# A minibinder against a Butyrivibrio YgjP-like protein

The surface covered by the binder was largely helical, running from a leucine-rich patch, along a stretch of charged and polar side chains, to a proline flanked by acidic residues. It belonged to a YgjP-like metallopeptidase domain-containing protein from Butyrivibrio. All structures and binding effects described here were computed, and none was measured in a laboratory.

Target sequence: MKKNSEAAVTKYINYSDRSGHHSLPVSVIRSKRKTGSVIVNADGSAELRIPLRTSDSTINDMLEGRARWIVEKHKEMKVKEEALKKHMPELTDTQRALLEKRYKKNASEYFPLRVQHFEKIMGVHHKKIAIRDQKTRWGSCSTSGTLSFNWRLIMAPPEVLDYVVVHELAHFTHMDHSKAFWSTVESVMPDYEKHRKWLNDHGQELRI

Starting 70-residue minibinder: SEEEEEEEEVKKFYSEAKKLAIVGDKKKLEELKEKVKKLKKKVSSESKNYTRLEHLEFQLKILQEEIEEE

Predicted structure:
């Protein structure tokens, strides 16, 4: 008996470029949904997610109509993945665990010093600092006064780490990301936009 | 330029520091700390490379403490 289960079928998009002829697999996944969608994952794999009662003819039409976009996105993700591999040396699981432990220790000692530095400048005071491993954010400020920071920031340029510290400290005076919030950040760090852009462009490289 | 050469040397120091965080070689750690100290004396205190060298000094200090704690 199937409930929200999917029937996995592989379809192929054939294309040619300067390196030759290629066949790109696309996983066709049926589930409880109203519309079809195409997803190209970070590793370059492609998925077509469709309603349970989608005909094979409709699947083929969707693939044909989106084939160019899927191939382009696939190539984009492969280029990004290759760039990430150049920044991640080959480590054993034991070496990776040791490096992570040492970086977390470094972060736990370093962040308090930077917070102390900037909170004096900004005229605010925190209650607690927590070091986190959340993949979806670099830092946060709770209403109770706890500042949380992702340990992977220790691998970023120190000015980028400082930007995150200033950002979270600004939340003591501005809870949202209003113009007043950004004016507060800019008053402490005039070039903050450069560091914000760096995190957007390179944050995924902060891993081991 | 001089700043570009400094930046390249700082990148090399970060790479060496990462390797030392895996291997834990006390002699090489001391050598790197001295190289960082020497370069920091040459770099303008207003430069981003000065800030990066201070960050490196801190990282190497903490790493040394961990290695010695065995």
């Amino acid at each position: 008996m199937k409930k929200n289960s999917e029937a996995a079928v592989t379809k192929y998009i054939n294309y040619s470029d300067r390196s030759g002829h290629h066949s790109l697999p696309v996983s066709v996944i049926r589930s409880k949904r109203k519309t079809g969608s195409v997803i190209v994952n970070a590793d370059g794999s492609a998925e077509l997610r469709i309603p349970l009662r989608t005909s094979d003819s409709t699947i083929n039409d969707m693939l044909e109509g989106r084939a160019r976009w899927i191939v382009e996105k696939h190539k984009e993700m492969k280029v990004k993945e290759e760039a990430l591999k150049k920044h991640m040396p080959e480590l054993t699981d034991t070496q990776r665990a040791l490096l992570e432990k040492r970086y977390k220790k470094n972060a736990s000692e370093y962040f308090p010093l930077r917070v102390q530095h900037f909170e004096k400048i900004m005229g605010v005071h925190h209650k607690k600092i927590a070091i986190r491993d959340q993949k979806t954010r670099w830092g946060s400020c709770s209403t109770s006064g706890t500042l949380s920071f992702n340990w992977r920031l220790i691998m970023a340029p120190p000015e980028v780490l400082d930007y995150v510290v200033v950002h979270e400290l600004a939340h003591f005076t501005h809870m949202d990301h209003s113009k007043a919030f950004w004016s507060t950040v800019e008053s402490v760090m005039p070039d903050y936009e450069k560091h914000r852009k760096w995190l957007n462009d390179h944050g995924q490289e902060l891993r081991i | 330029s001089e700043e570009e050469e400094e930046e390249e040397e700082v990148k090399k120091f970060y790479s060496e520091a990462k390797k030392l965080a895996i291997v834990g070689d006390k002699k090489k750690l001391e050598e790197l700390k001295e190289k960082v100290k020497k370069l920091k004396k040459k770099v303008s205190s207003e430069s981003k490379n000065y800030t990066r060298l201070e960050h490196l000094e801190f990282q190497l200090k903490i790493l040394q403490e961990e290695i010695e704690e065995e």

Binder helix 1 met target L91, Q95, L99 and R102, while binder helix 3 lay along the target from R102 to L113 and reached I154, P158 and E159. Each variant introduced one or two swaps into the template, meaning the best design so far, and was compared with it.

## Contacts around target L99, R102 and N106

K18Y+L63I replaced a binder lysine resting on target L99 and a leucine resting on target R102. The predicted verdict was impaired binding. Y18 touched target P89 and L99, but I63 found no lasting partner, and the salt bridge of binder E66 moved from target R102 to K105. Weaker engagement of R102 may have mattered, although neither swap was isolated.

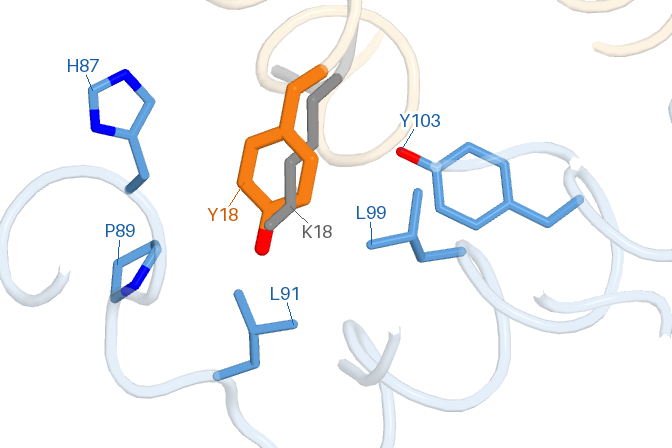
K18Y near target P89 and L99, with the old side chain gray, the new one orange and target residues blue. Throughout, dashed lines are the polar contacts of just the one model drawn; the text goes by what most predictions agree on, which may be fewer bonds.

Q59I+I67D altered binder Q59, which hydrogen-bonded to target N106 and the I154 backbone, and I67, which grazed target R102. The modelled interface was plausibly far less stable. The binder could not be placed reliably, so no contacts were available to show which swap was responsible.

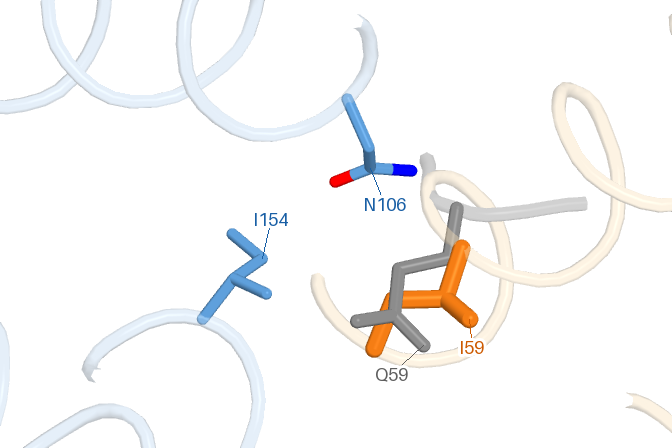
Q59I with target N106 and I154.

K18R+E66F changed the lysine on target L99 and a glutamate that lay against target R102 and K105, forming a salt bridge with R102. According to the structural model, the pair greatly decreased binding. R18 met target M88 instead, F66 touched target K101, R102 and K105, and binder Q59 lost its backbone hydrogen bond to target N106. Removing an acid from this basic patch was a likely cost.

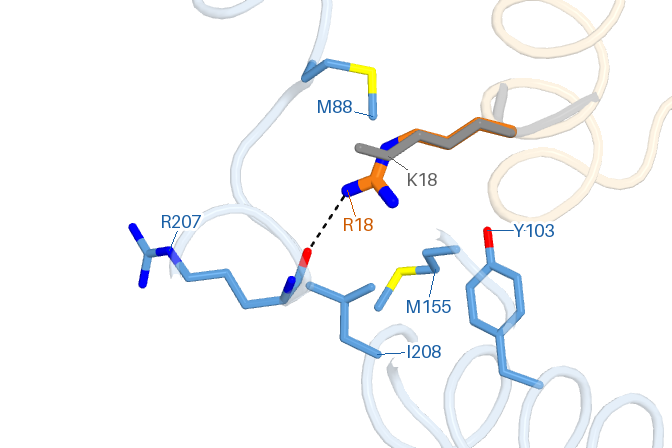
K18R near target M88, Y103 and M155, with the old binder laid onto the new pose.

I22W enlarged a binder residue nestled among target L91, Q95 and L99. This variant's predicted grip was much looser. W22 kept those neighbors, but the binder shifted, gaining salt bridges to target K105 and E109 while its K18 left target L99 and its T51 left target P158. The indole was probably too bulky for the original seating.

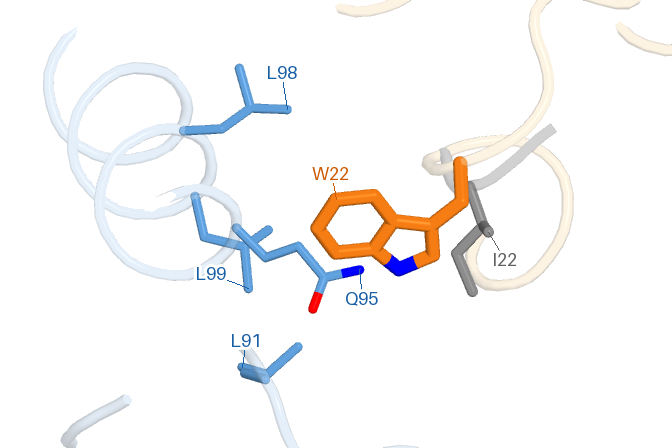
I22W among target L91, Q95 and L99, with the old binder laid onto the new pose.

E66W exchanged only the glutamate paired with target R102. What the prediction showed was far looser binding. W66 spread over target K101, R102 and K105, and binder Q59 lost its backbone hydrogen bond to target N106. A broad aromatic surface apparently could not stand in for the negative charge.

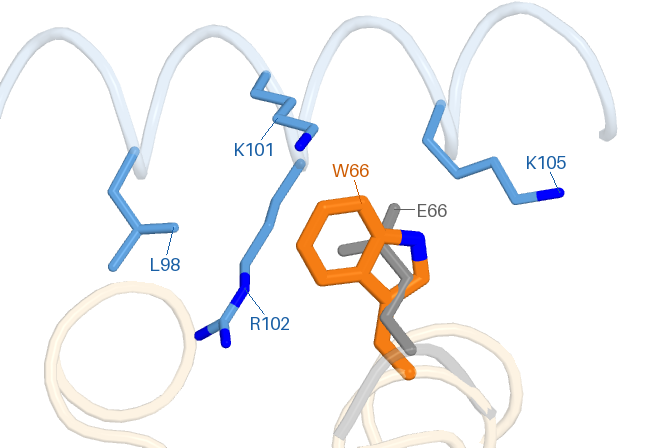
E66W with target K101, R102 and K105.

A21G removed the methyl group of a binder residue whose backbone hydrogen-bonded to target R102. Incorporating it sharply reduced the expected affinity. No dependable arrangement of the complex emerged. Glycine can make the same backbone bond, so a less stable helix or the loss of nonpolar surface was a possible cause.

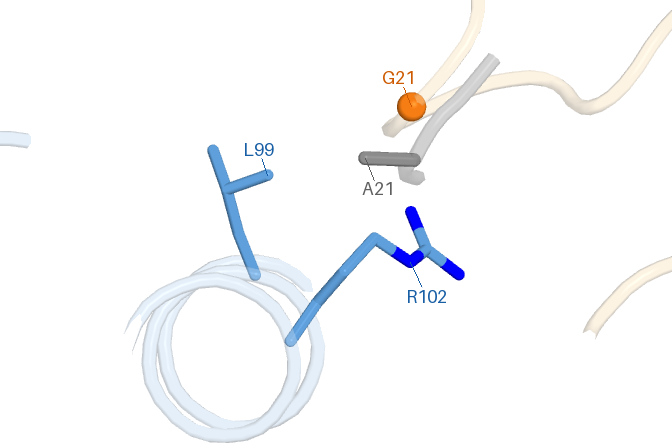
A21G with target L99 and R102.

I22Y+L63E replaced the isoleucine among target L91, Q95 and L99 and the leucine against target R102. The computed verdict was severe impairment. The binder's position became uncertain, leaving no contacts to interpret. Crowding at position 22 would have been consistent with the tryptophan result, but the new glutamate could also have contributed.

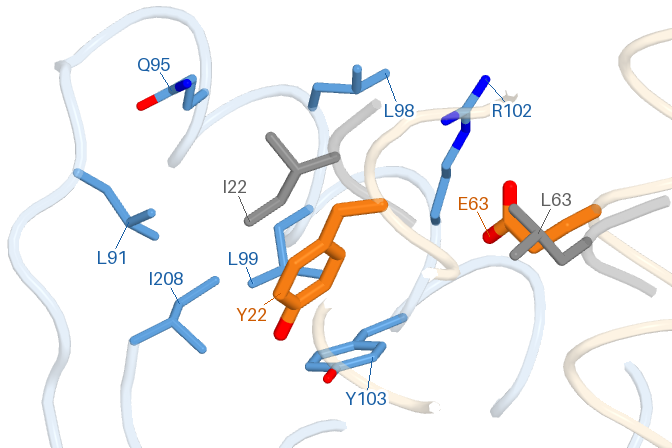
I22Y+L63E near target L91, Q95, L99 and R102, with the variant laid onto the earlier design's pose.

## The end of helix 3 and the basic patch

I67R placed a positive charge where the binder only brushed target R102. The interface was plausibly much less stable in the model. R67 sat near the like charge of R102, and binder Q59 lost its contacts with target N106. Repulsion may have unsettled this part of helix 3.

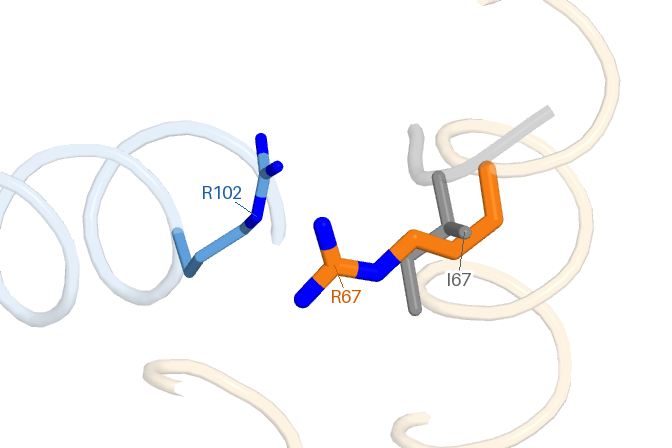
I67R beside target R102.

E66L substituted an aliphatic side chain for the glutamate against target R102 and K105. According to the model, it decreased binding, though less than tryptophan had. L66 still touched both residues and no other contacts changed, which pointed to the missing salt bridge as the cause.

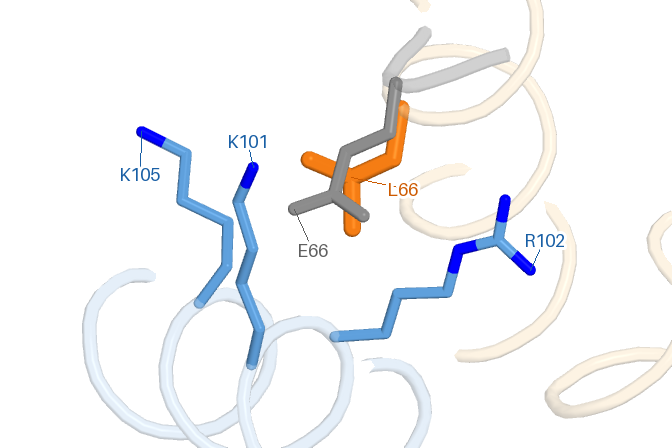
E66L with target K101, R102 and K105.

E66P put proline in place of the same salt-bridging glutamate. The variant's computed grip was far looser than the template's. P66 only skimmed target K105, binder K18 left target L99, and binder Q59 left target N106, although new polar contacts formed elsewhere. Proline lacks a backbone amide hydrogen, so it probably added helix distortion to the loss of charge.

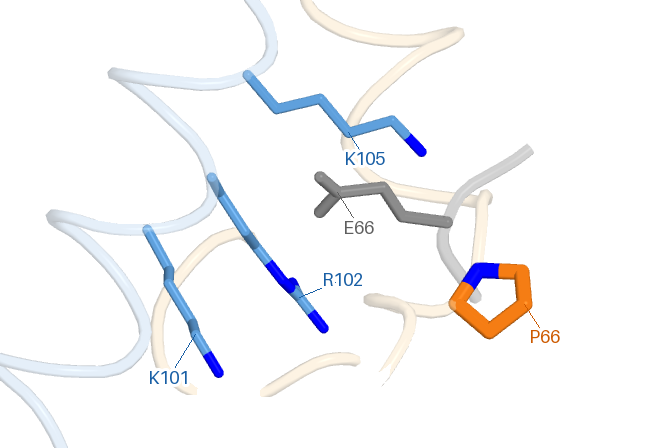
E66P with target K101, R102 and K105.

## Helix 1 and the middle of helix 3

A21M lengthened the alanine whose backbone bonded to target R102. The prediction showed tighter binding, and this variant became the template. M21 kept the backbone bond and settled against target L99 and Y103. Its flexible, nonpolar side chain apparently covered enough of these residues to outweigh the loss of the hydrogen bonds from binder Q59 to target N106 and I154.

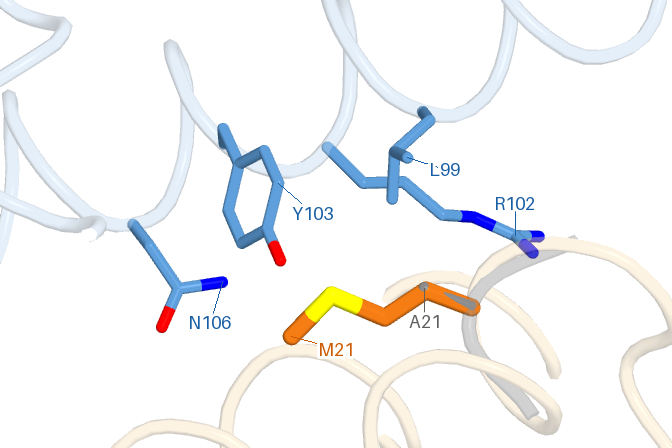
A21M with target L99, R102 and Y103.

L20K changed the adjacent binder leucine, which had only marginal contact with target R102. Incorporating it greatly reduced the predicted affinity. K20 made no consistent contact, and the binder moved, forming new polar contacts but pulling its M21 off target L99 and Y103. The leucine may have helped to position helix 1, a role its own target contacts did not reveal.

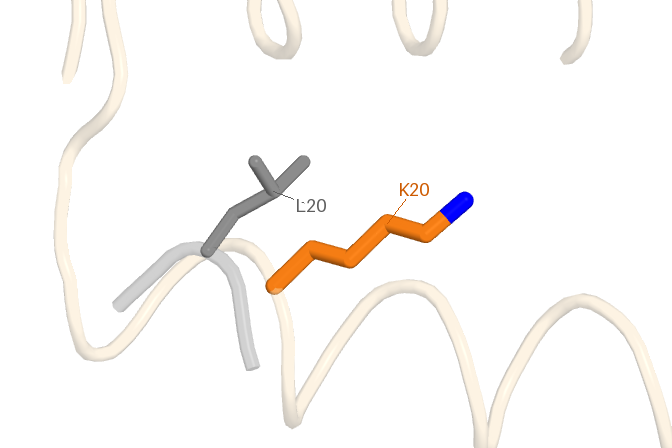
L20K, with the old binder laid onto the new pose and no target residue near enough to be drawn.

K18R+Q59L replaced the lysine on target L99 and the glutamine that by then simply leaned on target N106. The predicted verdict was improvement, and both swaps joined A21M in the template. R18 stayed on L99, L59 touched target N106 and I154, and binder E66 gained contact with target K105. Leucine plausibly suited a site where glutamine had already lost its hydrogen bonds. However, neither swap was tested alone, and K18R had earlier fared poorly alongside E66F.

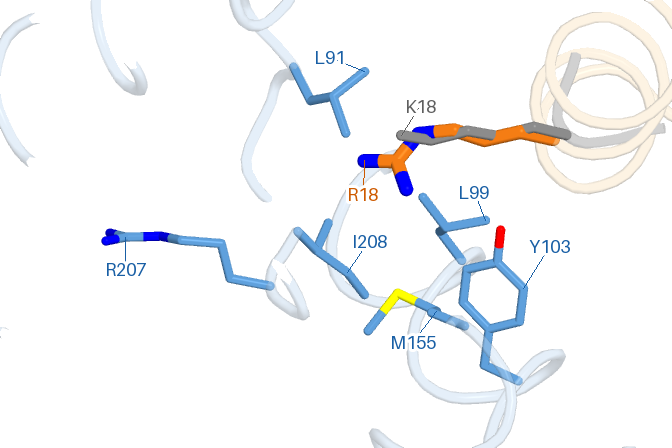
K18R with target L91, L99, Y103 and M155.

R18Y exchanged the new arginine lying on target L99 for tyrosine. The modelled interface was plausibly less stable. Y18 still touched L99, and binder E66 even gained a salt bridge with target K101 and closer contact with R102, so the contacts did not explain the decline.

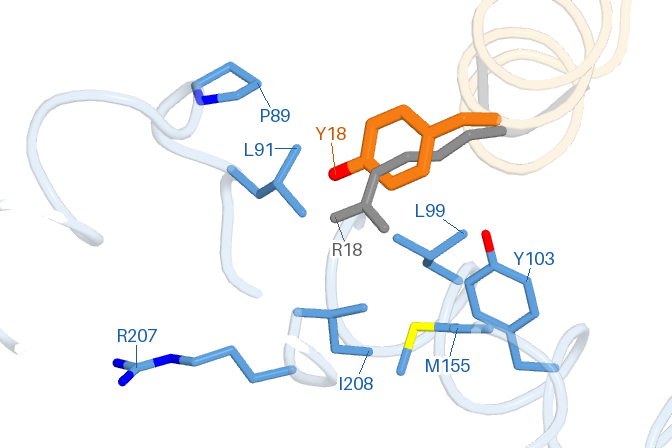
R18Y with target P89, L99 and Y103.

## The charged flanks and the nonpolar contacts

K48H+E66R altered a binder lysine at the fringe of target E159 and the glutamate that bridged to target R102 and touched K105. According to the structural model, binding decreased greatly. No trustworthy placement was found. An arginine facing the basic patch was a likely liability, in keeping with the other swaps at position 66, but the share due to K48H remained unknown.

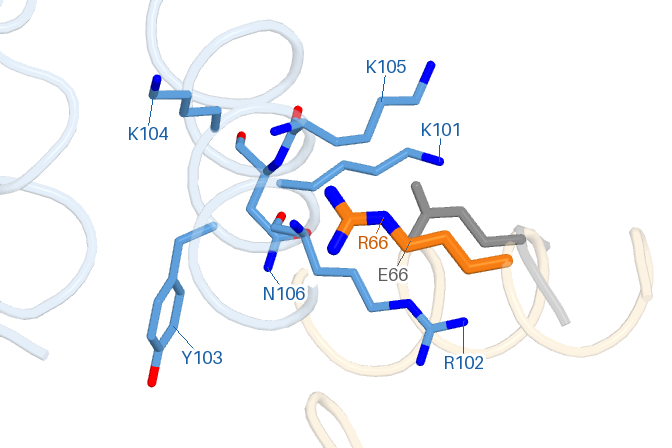
E66R near target K101, R102 and K105, with the variant laid onto the earlier design's pose.

M21E put an acid in place of the methionine lying against target L99, R102 and Y103. This variant's expected grip was much looser. E21 kept the backbone bond to R102 and both touched and hydrogen-bonded to Y103, but neither it nor binder R18 held on to L99. A charged group seemed a poor substitute for nonpolar cover of that leucine.

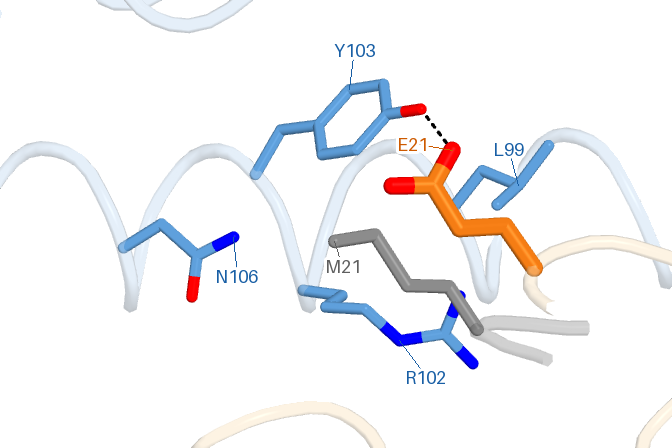
M21E with target L99, R102 and Y103.

Y14L shortened a binder residue that only grazed target P158. What the model showed was far looser binding. L14 had no persistent target contact, binder E66 left target K105, and binder E65 approached the like charge of target E109. The tyrosine may have supported the binder's shape, though the contacts did not establish this.

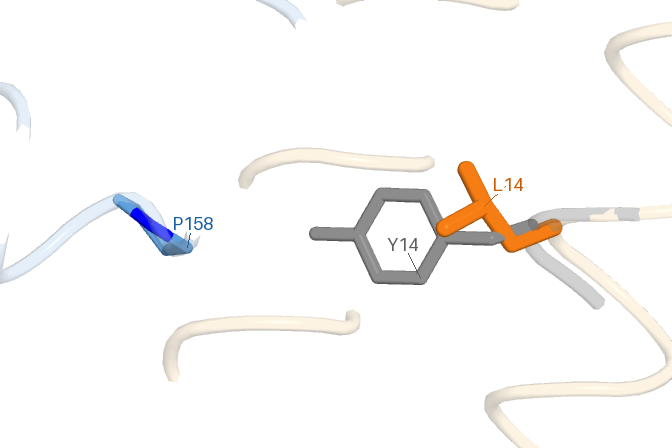
Y14L with target P158.

T51L replaced a small polar binder residue resting on target P158. Incorporating it boosted the predicted affinity, and the swap was kept. L51 lay against both P158 and E159, while binder I62 lost contact with target N106. The longer nonpolar side chain probably covered the proline ring and the adjoining surface more fully.

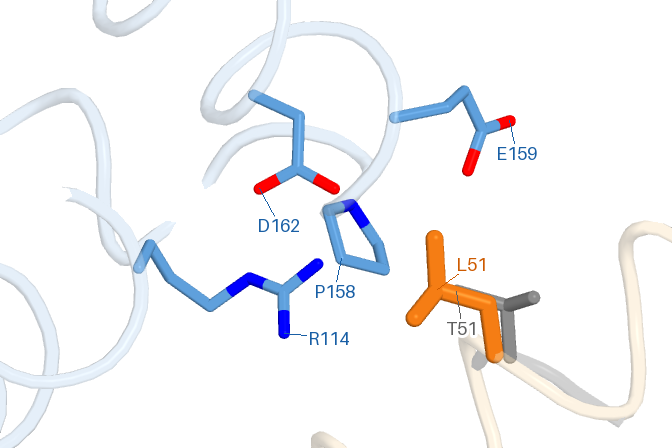
T51L with target R114, P158, E159 and D162.

## The whole interface

The best design overall carried K18R+A21M+T51L+Q59L. It was predicted to bind far better than the starting design, and its interface was modelled with confidence.

Final sequence: SEEEEEEEEVKKFYSEARKLMIVGDKKKLEELKEKVKKLKKKVSSESKNYLRLEHLEFLLKILQEEIEEE

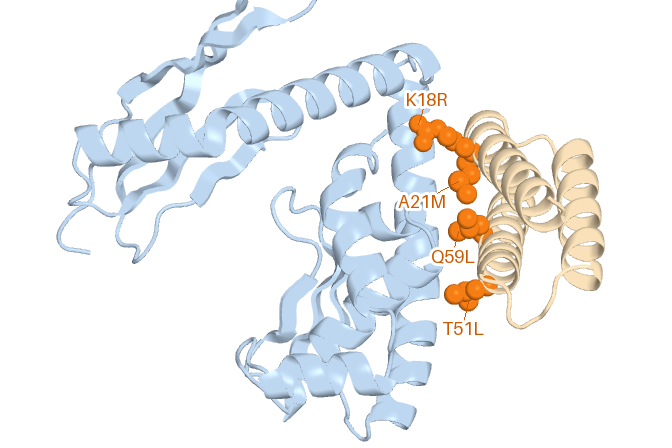
The final complex, with the target pale blue, the binder pale orange and the side chains that differ from the start as orange spheres.

On binder helix 1, the predictions favored nonaromatic, nonpolar side chains over the target's leucine patch: methionine at position 21 against L99 and Y103, and isoleucine at 22 among L91, Q95 and L99. Arginine did better than tyrosine at 18. On helix 3, they favored leucine at 51 over target P158 and leucine at 59 near target N106 and I154, the latter only as tested with R18. Glutamate at 66, paired with target R102, outperformed every replacement tried.

The remaining contacts included binder R52, which formed a salt bridge with target E159, binder H55 and F58 around target Y110, and binder I62 on target K105, none of which was varied. Binder L63 stayed on target R102 and was changed only in paired swaps.

The predictions disfavored aromatic bulk at binder position 22, glycine or glutamate at 21, proline at 66, and added positive charge facing the target's basic patch. They also favored leaving binder Y14, L20 and I67 in place, since a single swap at each was very costly even though these residues hardly reached the target.